The target is tRNA 2-thiouridine synthesizing protein C from Desulfarculaceae, or possibly one domain of it.

Target sequence: MEGIERVCILVNEPQDSWEGLRSTLGLLVENLWGACFFIDTTIELPAEKSEEEFQENLEMLDDLEGECYTNVKANADRFEFLEYLSLEEMVEKIKTYQIIVPF

Starting antibody Fv, with heavy chain (HC) and light chain (LC) each numbered sequentially: VH: EVQLLQSGAELVRPGALVKLSCKASGFNITKYKMHWVKQRPEQGLEWFGWILLFLDRDIYDPKFQGKASITADTSSNTAYLQLSSLTSEDTAVYYCAGIRRVRELENYWGQGTSVTVSS VL: DVLMTQTPLSLPVSLGDQASISCRSSQSLINFNGNNYLEWYLQKPGQSPKLLIYKASNRFSGVPDRFSGSGSGTDFTLKISRVEAEDLGVYYCFQSFLQIHTFGGGTKLEIK

Predicted starting complex, target first:
Amino acid sequence: MEGIERVCILVNEPQDSWEGLRSTLGLLVENLWGACFFIDTTIELPAEKSEEEFQENLEMLDDLEGECYTNVKANADRFEFLEYLSLEEMVEKIKTYQIIVPF
Amino acid sequence: EVQLLQSGAELVRPGALVKLSCKASGFNITKYKMHWVKQRPEQGLEWFGWILLFLDRDIYDPKFQGKASITADTSSNTAYLQLSSLTSEDTAVYYCAGIRRVRELENYWGQGTSVTVSS
Amino acid sequence: DVLMTQTPLSLPVSLGDQASISCRSSQSLINFNGNNYLEWYLQKPGQSPKLLIYKASNRFSGVPDRFSGSGSGTDFTLKISRVEAEDLGVYYCFQSFLQIHTFGGGTKLEIK
Repeated sequence: MEGIERVCILVNEPQDSWEGLRSTLGLLVENLWGACFFIDTTIELPAEKSEEEFQENLEMLDDLEGECYTNVKANADRFEFLEYLSLEEMVEKIKTYQIIVPF
Repeated sequence: EVQLLQSGAELVRPGALVKLSCKASGFNITKYKMHWVKQRPEQGLEWFGWILLFLDRDIYDPKFQGKASITADTSSNTAYLQLSSLTSEDTAVYYCAGIRRVRELENYWGQGTSVTVSS
Repeated sequence: DVLMTQTPLSLPVSLGDQASISCRSSQSLINFNGNNYLEWYLQKPGQSPKLLIYKASNRFSGVPDRFSGSGSGTDFTLKISRVEAEDLGVYYCFQSFLQIHTFGGGTKLEIK
């Protein structure tokens, strides 16, 4: 894909969940084709953010044709538009990205 | 029914400023890209930019930066296009459009607002 | 900026004819998901534009199946299998692949 870098954001700490997802959306809206990976972590929200708000942001990510994955099955059961992958599958998918940003 | 209703025709002097509105009914604009498009008399369509309130983001075609300002207001469910330093080249019909995909693509257009710049 | 070139500028037809309109972009509109970010719009006289085709080949809701889109990368075609009077107007291609979106110059479909 000429002139467009694929960027993925890795979230492996619960407290980074909100900012990790929001940063992914920022990439997508600028046509920087981002994905978000929740790796070996639960999803925790800031006190002022609700489950509904997180779900709305995942819905917006799908609207923008983004990808969002987790290797923690409970996360995928908890939220729509968050796909379960085994760790092995996640690693193979992460390898396809040109830029990897750990949160 | 879903509708984008644009403000009425404008007759303005060169150098003036005008603010056009685009009010949505039947949906909330917050999660839609609200686009603006220009069409000069007997000419084609020209894209200006869009605003997406949900992410607090806007994008402009660089040739309209400084000329055009796109804003929106969630409380009135209305998008706005402000045009400054008007010249005869700004005489056109201006359209708004609301675009979103959750399950299926939604693509709504307003009826257009005619702006005439005359001495 | 992406240049979008439509041909022909004017396409005279008889009702019932097949019509074919070409759009070429100055750069590829395909992403790594295989999707082409190319749309076709129809603007009838005195009306706002209406979406016909998105992602190069998908018909928008309510669009008759006599409209079909094809092509990939830089070359795209809109076909109308049997032109009806309601199909007359100006057709625009539109790219939404880059941050800065671009319309083609338009193709007027008119009666011979």

Every structure here, and every verdict on whether a change helps, hurts or preserves binding, comes from computation rather than measurement.

In the first round, predicted binding strength for the variant with HC L55I, HC R101P, LC F97M and LC L98F seems level with the running best, the starting design. In CDR-H2, I55 still meets target L25 and V29 but trades M60 for R22. HC P101 rests against target L64 where arginine bonded to the D62 backbone. LC M97 loses a backbone hydrogen bond to target N31, while LC F98 reaches target G3. Gains and losses may cancel, and the starting design stays.

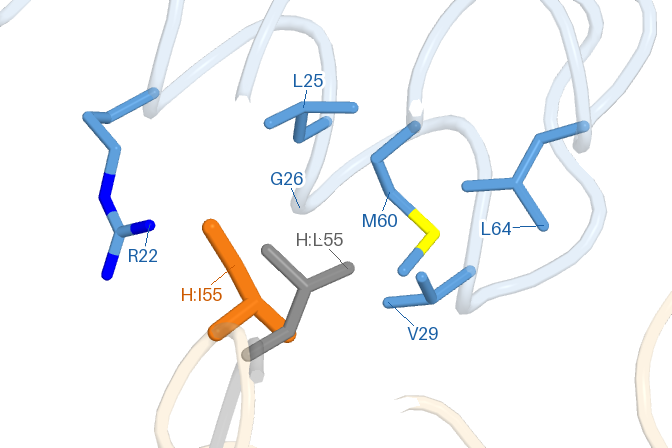
HC L55I near target R22, L25, V29 and M60, with the old side chain gray, the new one orange and target residues blue. Each close-up shows one of several predicted models, with close polar atoms joined by dashes; the text goes by what most predictions agree on, which may be fewer bonds.

Now, when it comes to HC F54E, LC Y37H and LC S96T, predicted binding gets far worse. The complex cannot be modelled reliably, so the new contacts are unknown. Previously, HC F54 lay against target E56, N57 and M60, and LC Y37 against target W33 and E65. A glutamate beside acidic E56 could be repelled, though any of these replacements might contribute.

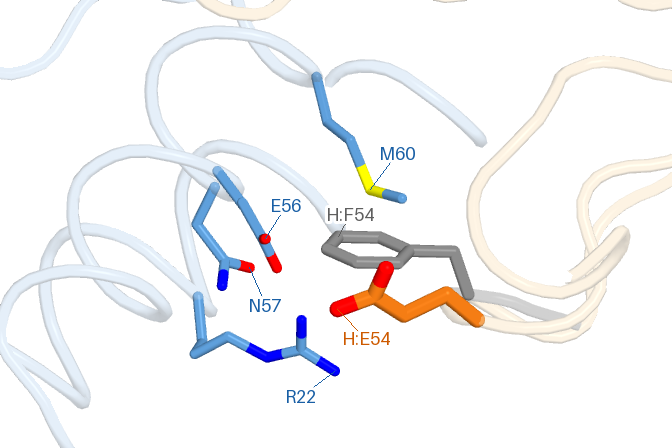
HC F54E with target R22, E56, N57 and M60.

The set HC K31G, HC W50L and HC R103F is predicted to underperform the running best. Glycine in CDR-H1 gives up the lysine's salt bridges to target E56 and E59, and the smaller HC L50 no longer reaches target V29. HC position 103 has no lasting contact before or after. HC R100 also loses its bridge to target D63, and these losses together plausibly explain the drop.

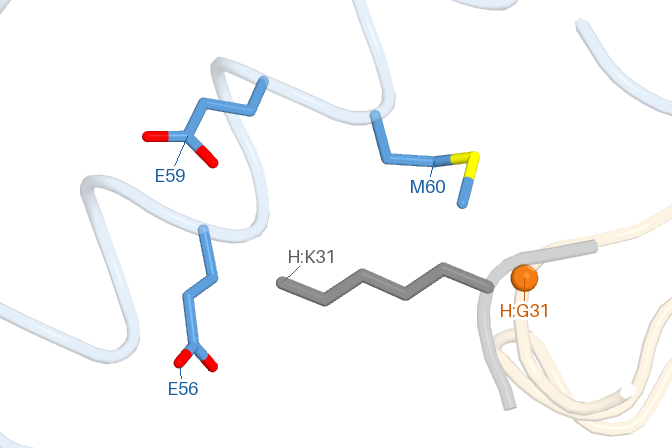
HC K31G with target E56, E59 and M60.

As for HC F54I alone, the binder ends up binding far worse in the model. Isoleucine keeps target M60 and forms a backbone hydrogen bond to R22, but lets go of E56 and N57. Both side chains are hydrophobic, so shape probably matters: a broad, flat ring covers this helical surface in a way a short, branched chain cannot.

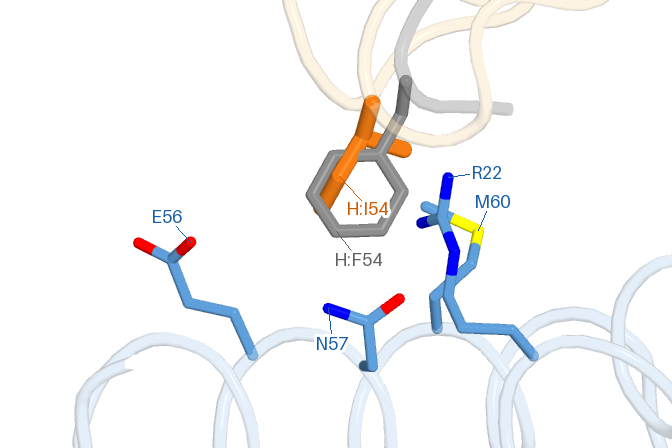
HC F54I with target R22, E56, N57 and M60.

LC N35H is expected to raise affinity for the target. This CDR-L1 position only grazes target E65, whether as asparagine or as histidine, so the contacts do not explain the gain. The replacement is carried forward into the new running best.

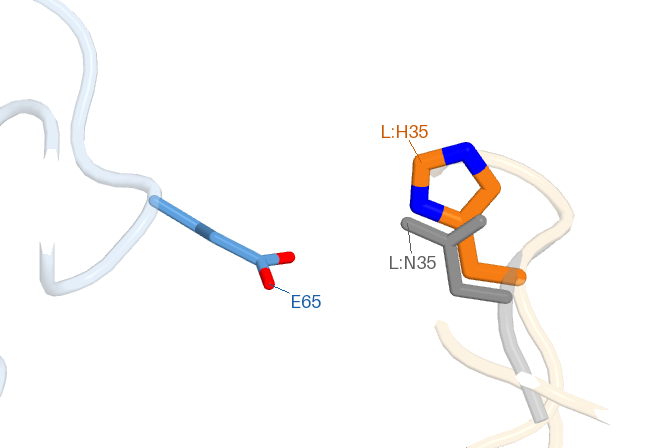
LC N35H beside target E65.

Predicted binding strength for the HC R57K variant seems level with the running best. Like arginine, lysine lies against target V29 and forms a salt bridge with E30, as one would expect of another long, positive side chain. HC R101 loses a bridge to target D62 at no apparent cost. Arginine stays.

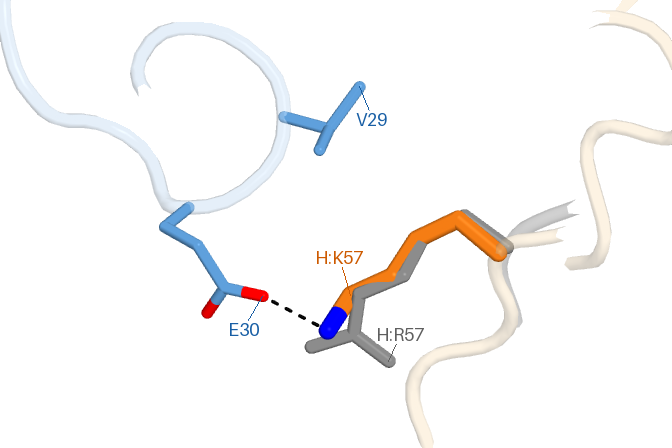
HC R57K with target V29 and E30.

With HC K33R, LC F32P, LC N33K and LC Q99M, modelled binding gets better. HC R33 forms a salt bridge with target D63 and leans on L64, which lysine only brushed. LC K33 extends along target E65 and E67 and hydrogen-bonds to the G66 backbone, while LC P32 keeps the phenylalanine's contacts with target R6 and W33. LC M99 trades a hydrogen bond with target E30 for contact with V29 and a backbone bond to N31.

Long, positive side chains suit this acidic stretch, although no single replacement can take the credit. All four join the running best.

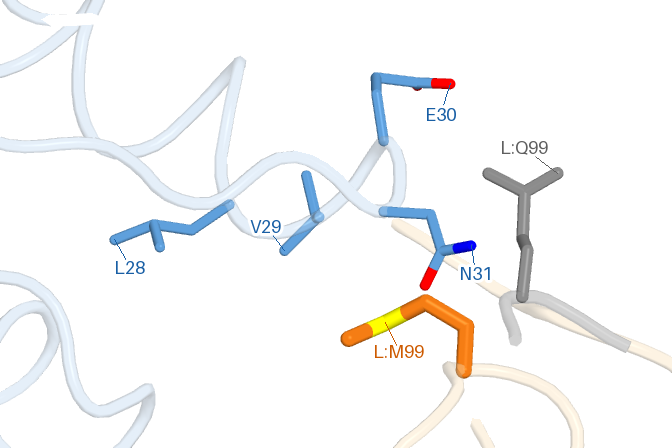
LC Q99M with target L28, V29, E30 and N31.

LC Y37F is predicted to match the running best. Removing the hydroxyl removes a hydrogen bond to target E65, but the ring still rests against that residue. The bond appears dispensable, perhaps because water can take its place. Tyrosine remains in the running best.

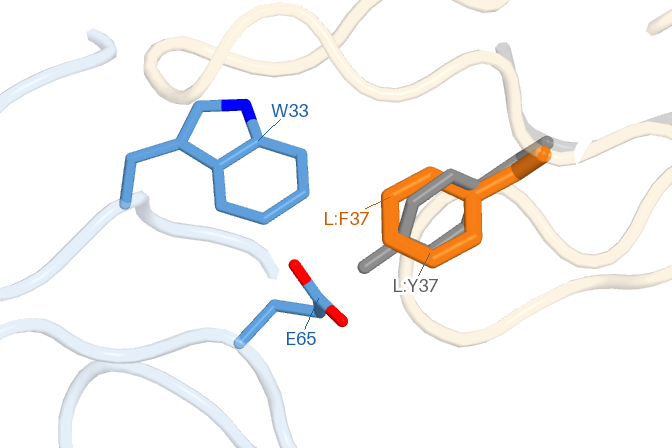
LC Y37F with target W33 and E65.

As for LC Y37L, LC L98T and LC M99N, the binder ends up binding better by prediction. L37 also lacks the hydrogen bond, but nestles against target W33 as well as E65. In CDR-L3, T98 lets go of target I4, and N99 drops V29 while keeping the backbone bond to target N31. Elsewhere, LC K33 gains a salt bridge with target D62 and LC H35 settles against E65, though HC R103 loses a bridge to E59. A closer fit of CDR-L1 may be the cause, and all three replacements are carried forward.

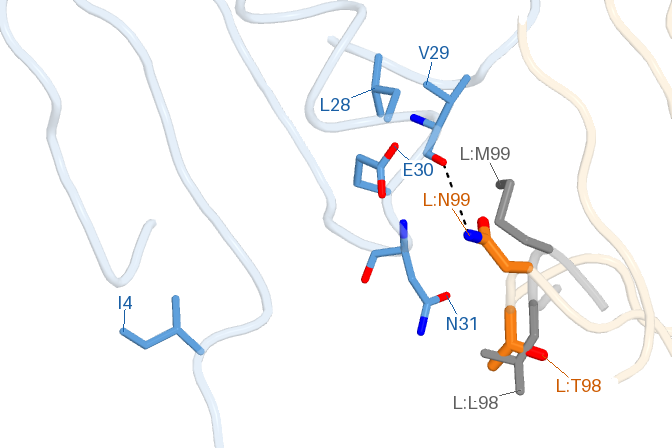
LC M99N and LC L98T with target I4, V29, E30 and N31.

Together, HC R33Q, HC L52I, HC R103I and LC F97S are expected to lower affinity. Neutral side chains at HC 33 and 103 forfeit salt bridges to target D63 and E80, and LC S97 scarcely reaches target W33, where phenylalanine rested. HC I52 keeps target M60 and adds L64, evidently too little to compensate.

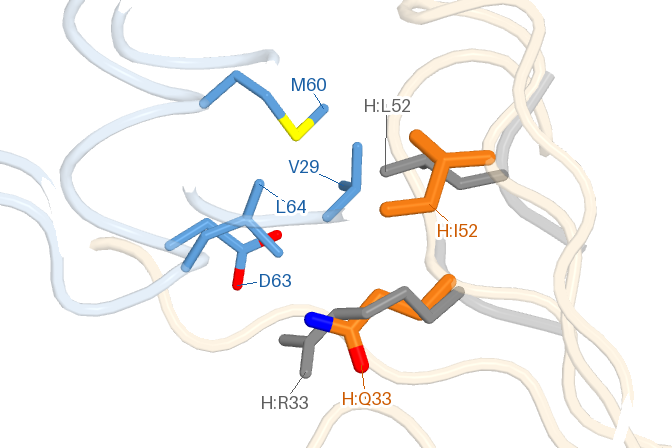
HC L52I and HC R33Q with target V29, M60, D63 and L64.

Predicted binding strength for the variant with HC F54D, HC R57I and LC P32V seems far lower than for the running best. HC D54 forms a salt bridge with target R22 but abandons E56 and N57. HC I57 keeps only its nonpolar contact with target V29, and LC V32 meets the same residues as proline. Given the HC F54I result, the missing ring is the likeliest cause, and a new salt bridge does not rescue the variant.

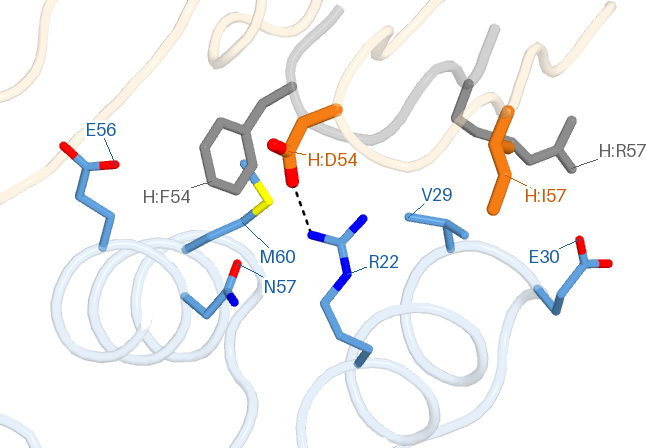
HC F54D and HC R57I with target R22, V29, E30, E56, N57 and M60.

When it comes to LC L37R, computed binding stays where it was. Arginine preserves the contacts with target W33 and E65 and adds a salt bridge to E65. Meanwhile, HC V102 leaves target F81 and LC K33 loses its bond to the G66 backbone, which may offset the gain. Leucine stays.

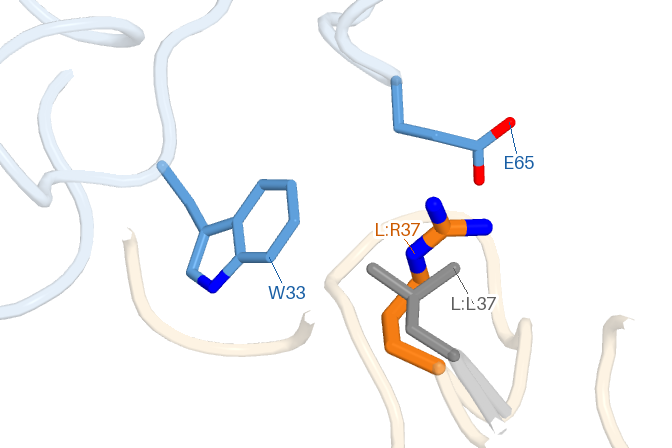
LC L37R with target W33 and E65.

The combination of HC K31P, HC R57K and HC R101Y is predicted to match the running best. HC P31 loses the salt bridge to target E56, while HC K57 keeps the one to E30. HC Y101 still bonds to target D63 through its own backbone, a contact that needs no particular side chain. HC R103 picks up target E59 and F81, possibly making up the difference. None is adopted.

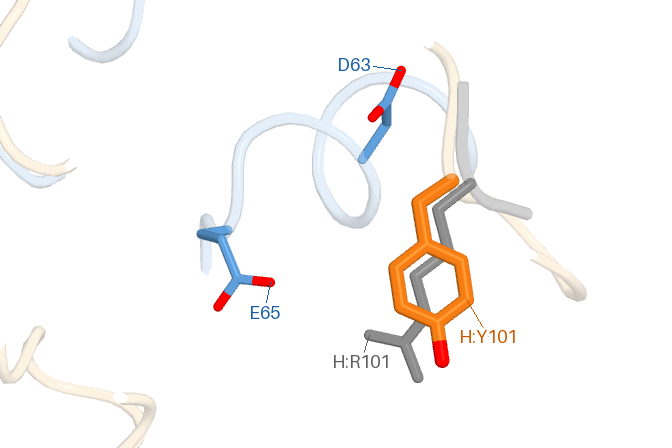
HC R101Y with target D63 and E65.

As for HC F54G, HC R100M and LC L37V, the modelled binder ends up binding worse. Glycine offers only a backbone hydrogen bond to target R22, leaving the ring's site uncovered. Methionine cannot maintain the salt bridge to target E59, and valine seems too short to reach W33 and E65. Each removes contacts, so their shares cannot be separated.

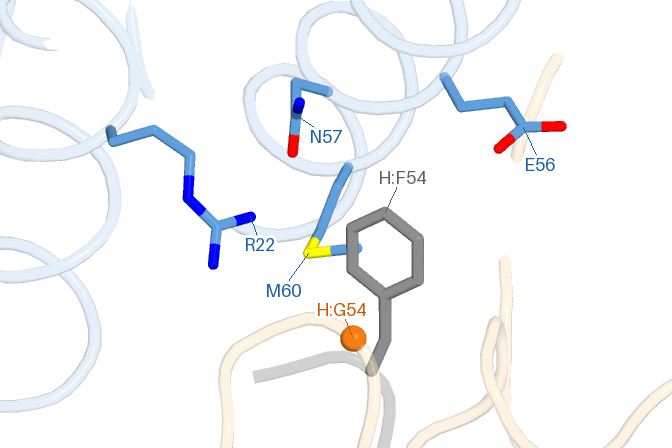
HC F54G with target R22, E56, N57 and M60.

HC R57S, HC V102T, HC R103K and LC L37Q are expected to leave affinity intact. HC S57 keeps target V29 but loses the E30 salt bridge. In CDR-H3, T102 keeps target E59 but loses F81, and K103 only skims E80. LC Q37 retains target W33. These lost contacts appear to matter little, but nothing is gained and the running best stands.

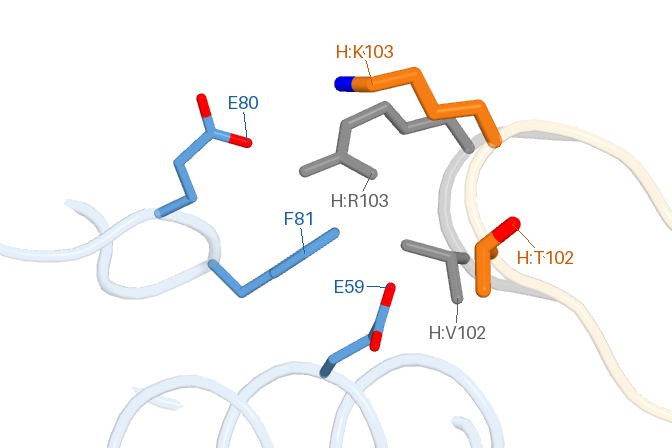
HC V102T and HC R103K with target E59, E80 and F81.

Predicted binding strength for the variant with LC N31S, LC P32R and LC N99D seems lower than for the running best. LC R32 gains a salt bridge to target E67 and hydrogen bonds to T96 and Y97, but brings its positive charge close to target R6. LC S31 and LC L37 both lose target W33, and LC D99 loses the backbone bond to target N31. Repulsion and poorer coverage of W33 may outweigh the new bonds.

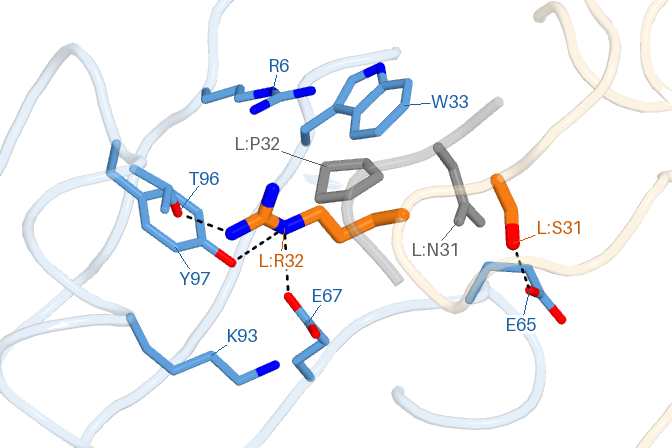
LC P32R and LC N31S with target R6, W33, E65, E67, T96 and Y97.

Now, with HC R57E, predicted binding stays where it was. Glutamate still lies against target V29, but loses the hydrogen bond to its backbone and the salt bridge to E30. Since even a charge reversal is tolerated, that bridge probably contributes little. Arginine is retained.

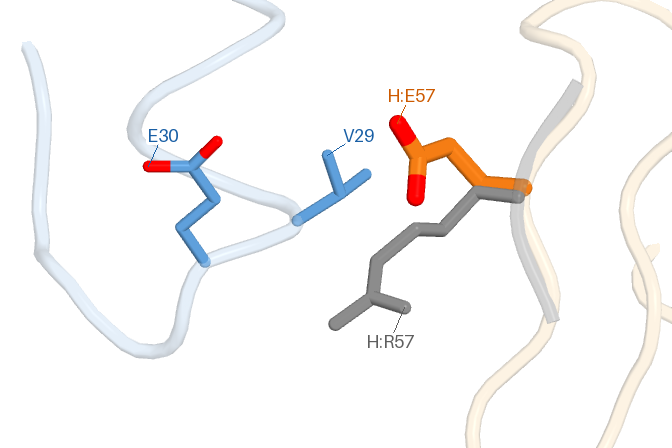
HC R57E with target V29 and E30.

The set HC L52N, LC N31S and LC F97L is predicted to fall far short of the running best. Both LC positions keep target W33, but polar HC N52 largely withdraws from target M60. HC K31 also slips off target E56 and M60, and HC R33 off L64. This suggests that HC L52 helps seat the heavy chain on the helix, though its replacement is not tested alone.

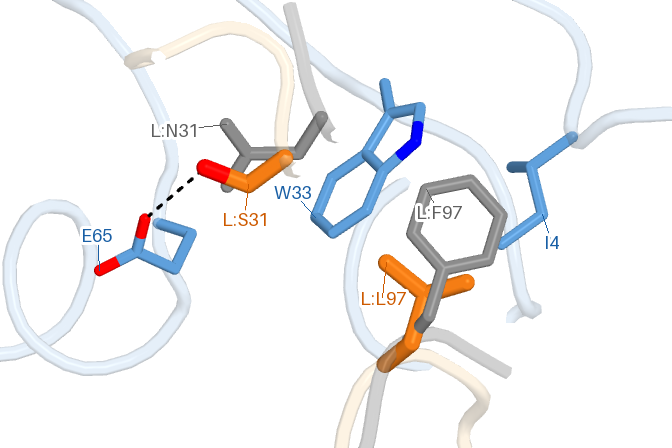
LC N31S and LC F97L with target I4, W33 and E65.

The overall best is the design from round nine, carrying HC K33R with LC F32P, N33K, N35H, Y37L, L98T and M99N. It is predicted to bind far better than the starting design, and its interface is modelled with confidence.

Final sequence: VH: EVQLLQSGAELVRPGALVKLSCKASGFNITKYRMHWVKQRPEQGLEWFGWILLFLDRDIYDPKFQGKASITADTSSNTAYLQLSSLTSEDTAVYYCAGIRRVRELENYWGQGTSVTVSS VL: DVLMTQTPLSLPVSLGDQASISCRSSQSLINPKGHNLLEWYLQKPGQSPKLLIYKASNRFSGVPDRFSGSGSGTDFTLKISRVEAEDLGVYYCFQSFTNIHTFGGGTKLEIK

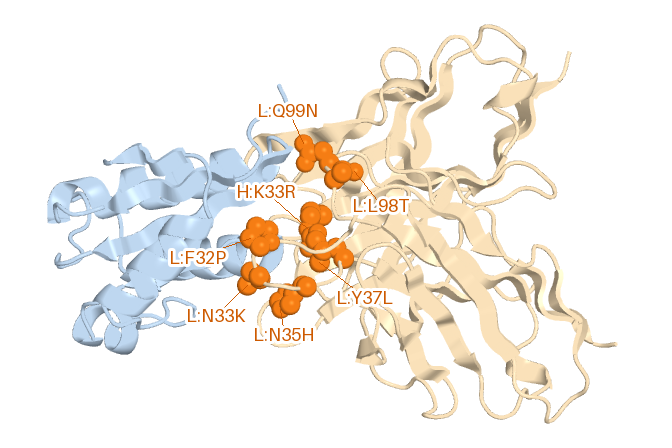
The whole final complex, with the target pale blue, the binder pale orange and side chains that differ from the start as orange spheres.

Above all, the predictions favor nonpolar coverage of the target helix around M60. The clearest requirement is phenylalanine at HC 54, spanning target E56, N57 and M60: every variant without it fares worse. HC L52 beside M60 also looks worth keeping hydrophobic, with HC L55 and HC W50 extending the coverage to target L25 and V29.

Along the acidic stretch from target E59 to E67, the predictions favor long, positive side chains, namely HC R33, HC R100 and LC K33, though their individual contributions remain uncertain. They also favor histidine at LC 35, and keeping target W33 covered by LC N31, P32, L37 and F97. LC 37 accepts leucine, arginine or glutamine, whereas valine loses contact. HC 57 tolerates either charge, and HC 101 appears permissive too.

The changes to avoid, by these predictions, are small, branched or acidic residues at HC 54 and, more tentatively, a polar residue at HC 52 or a positive charge at LC 32, next to target R6. An extra salt bridge is no guarantee of better predicted binding, especially when it costs close contact around target M60 or W33.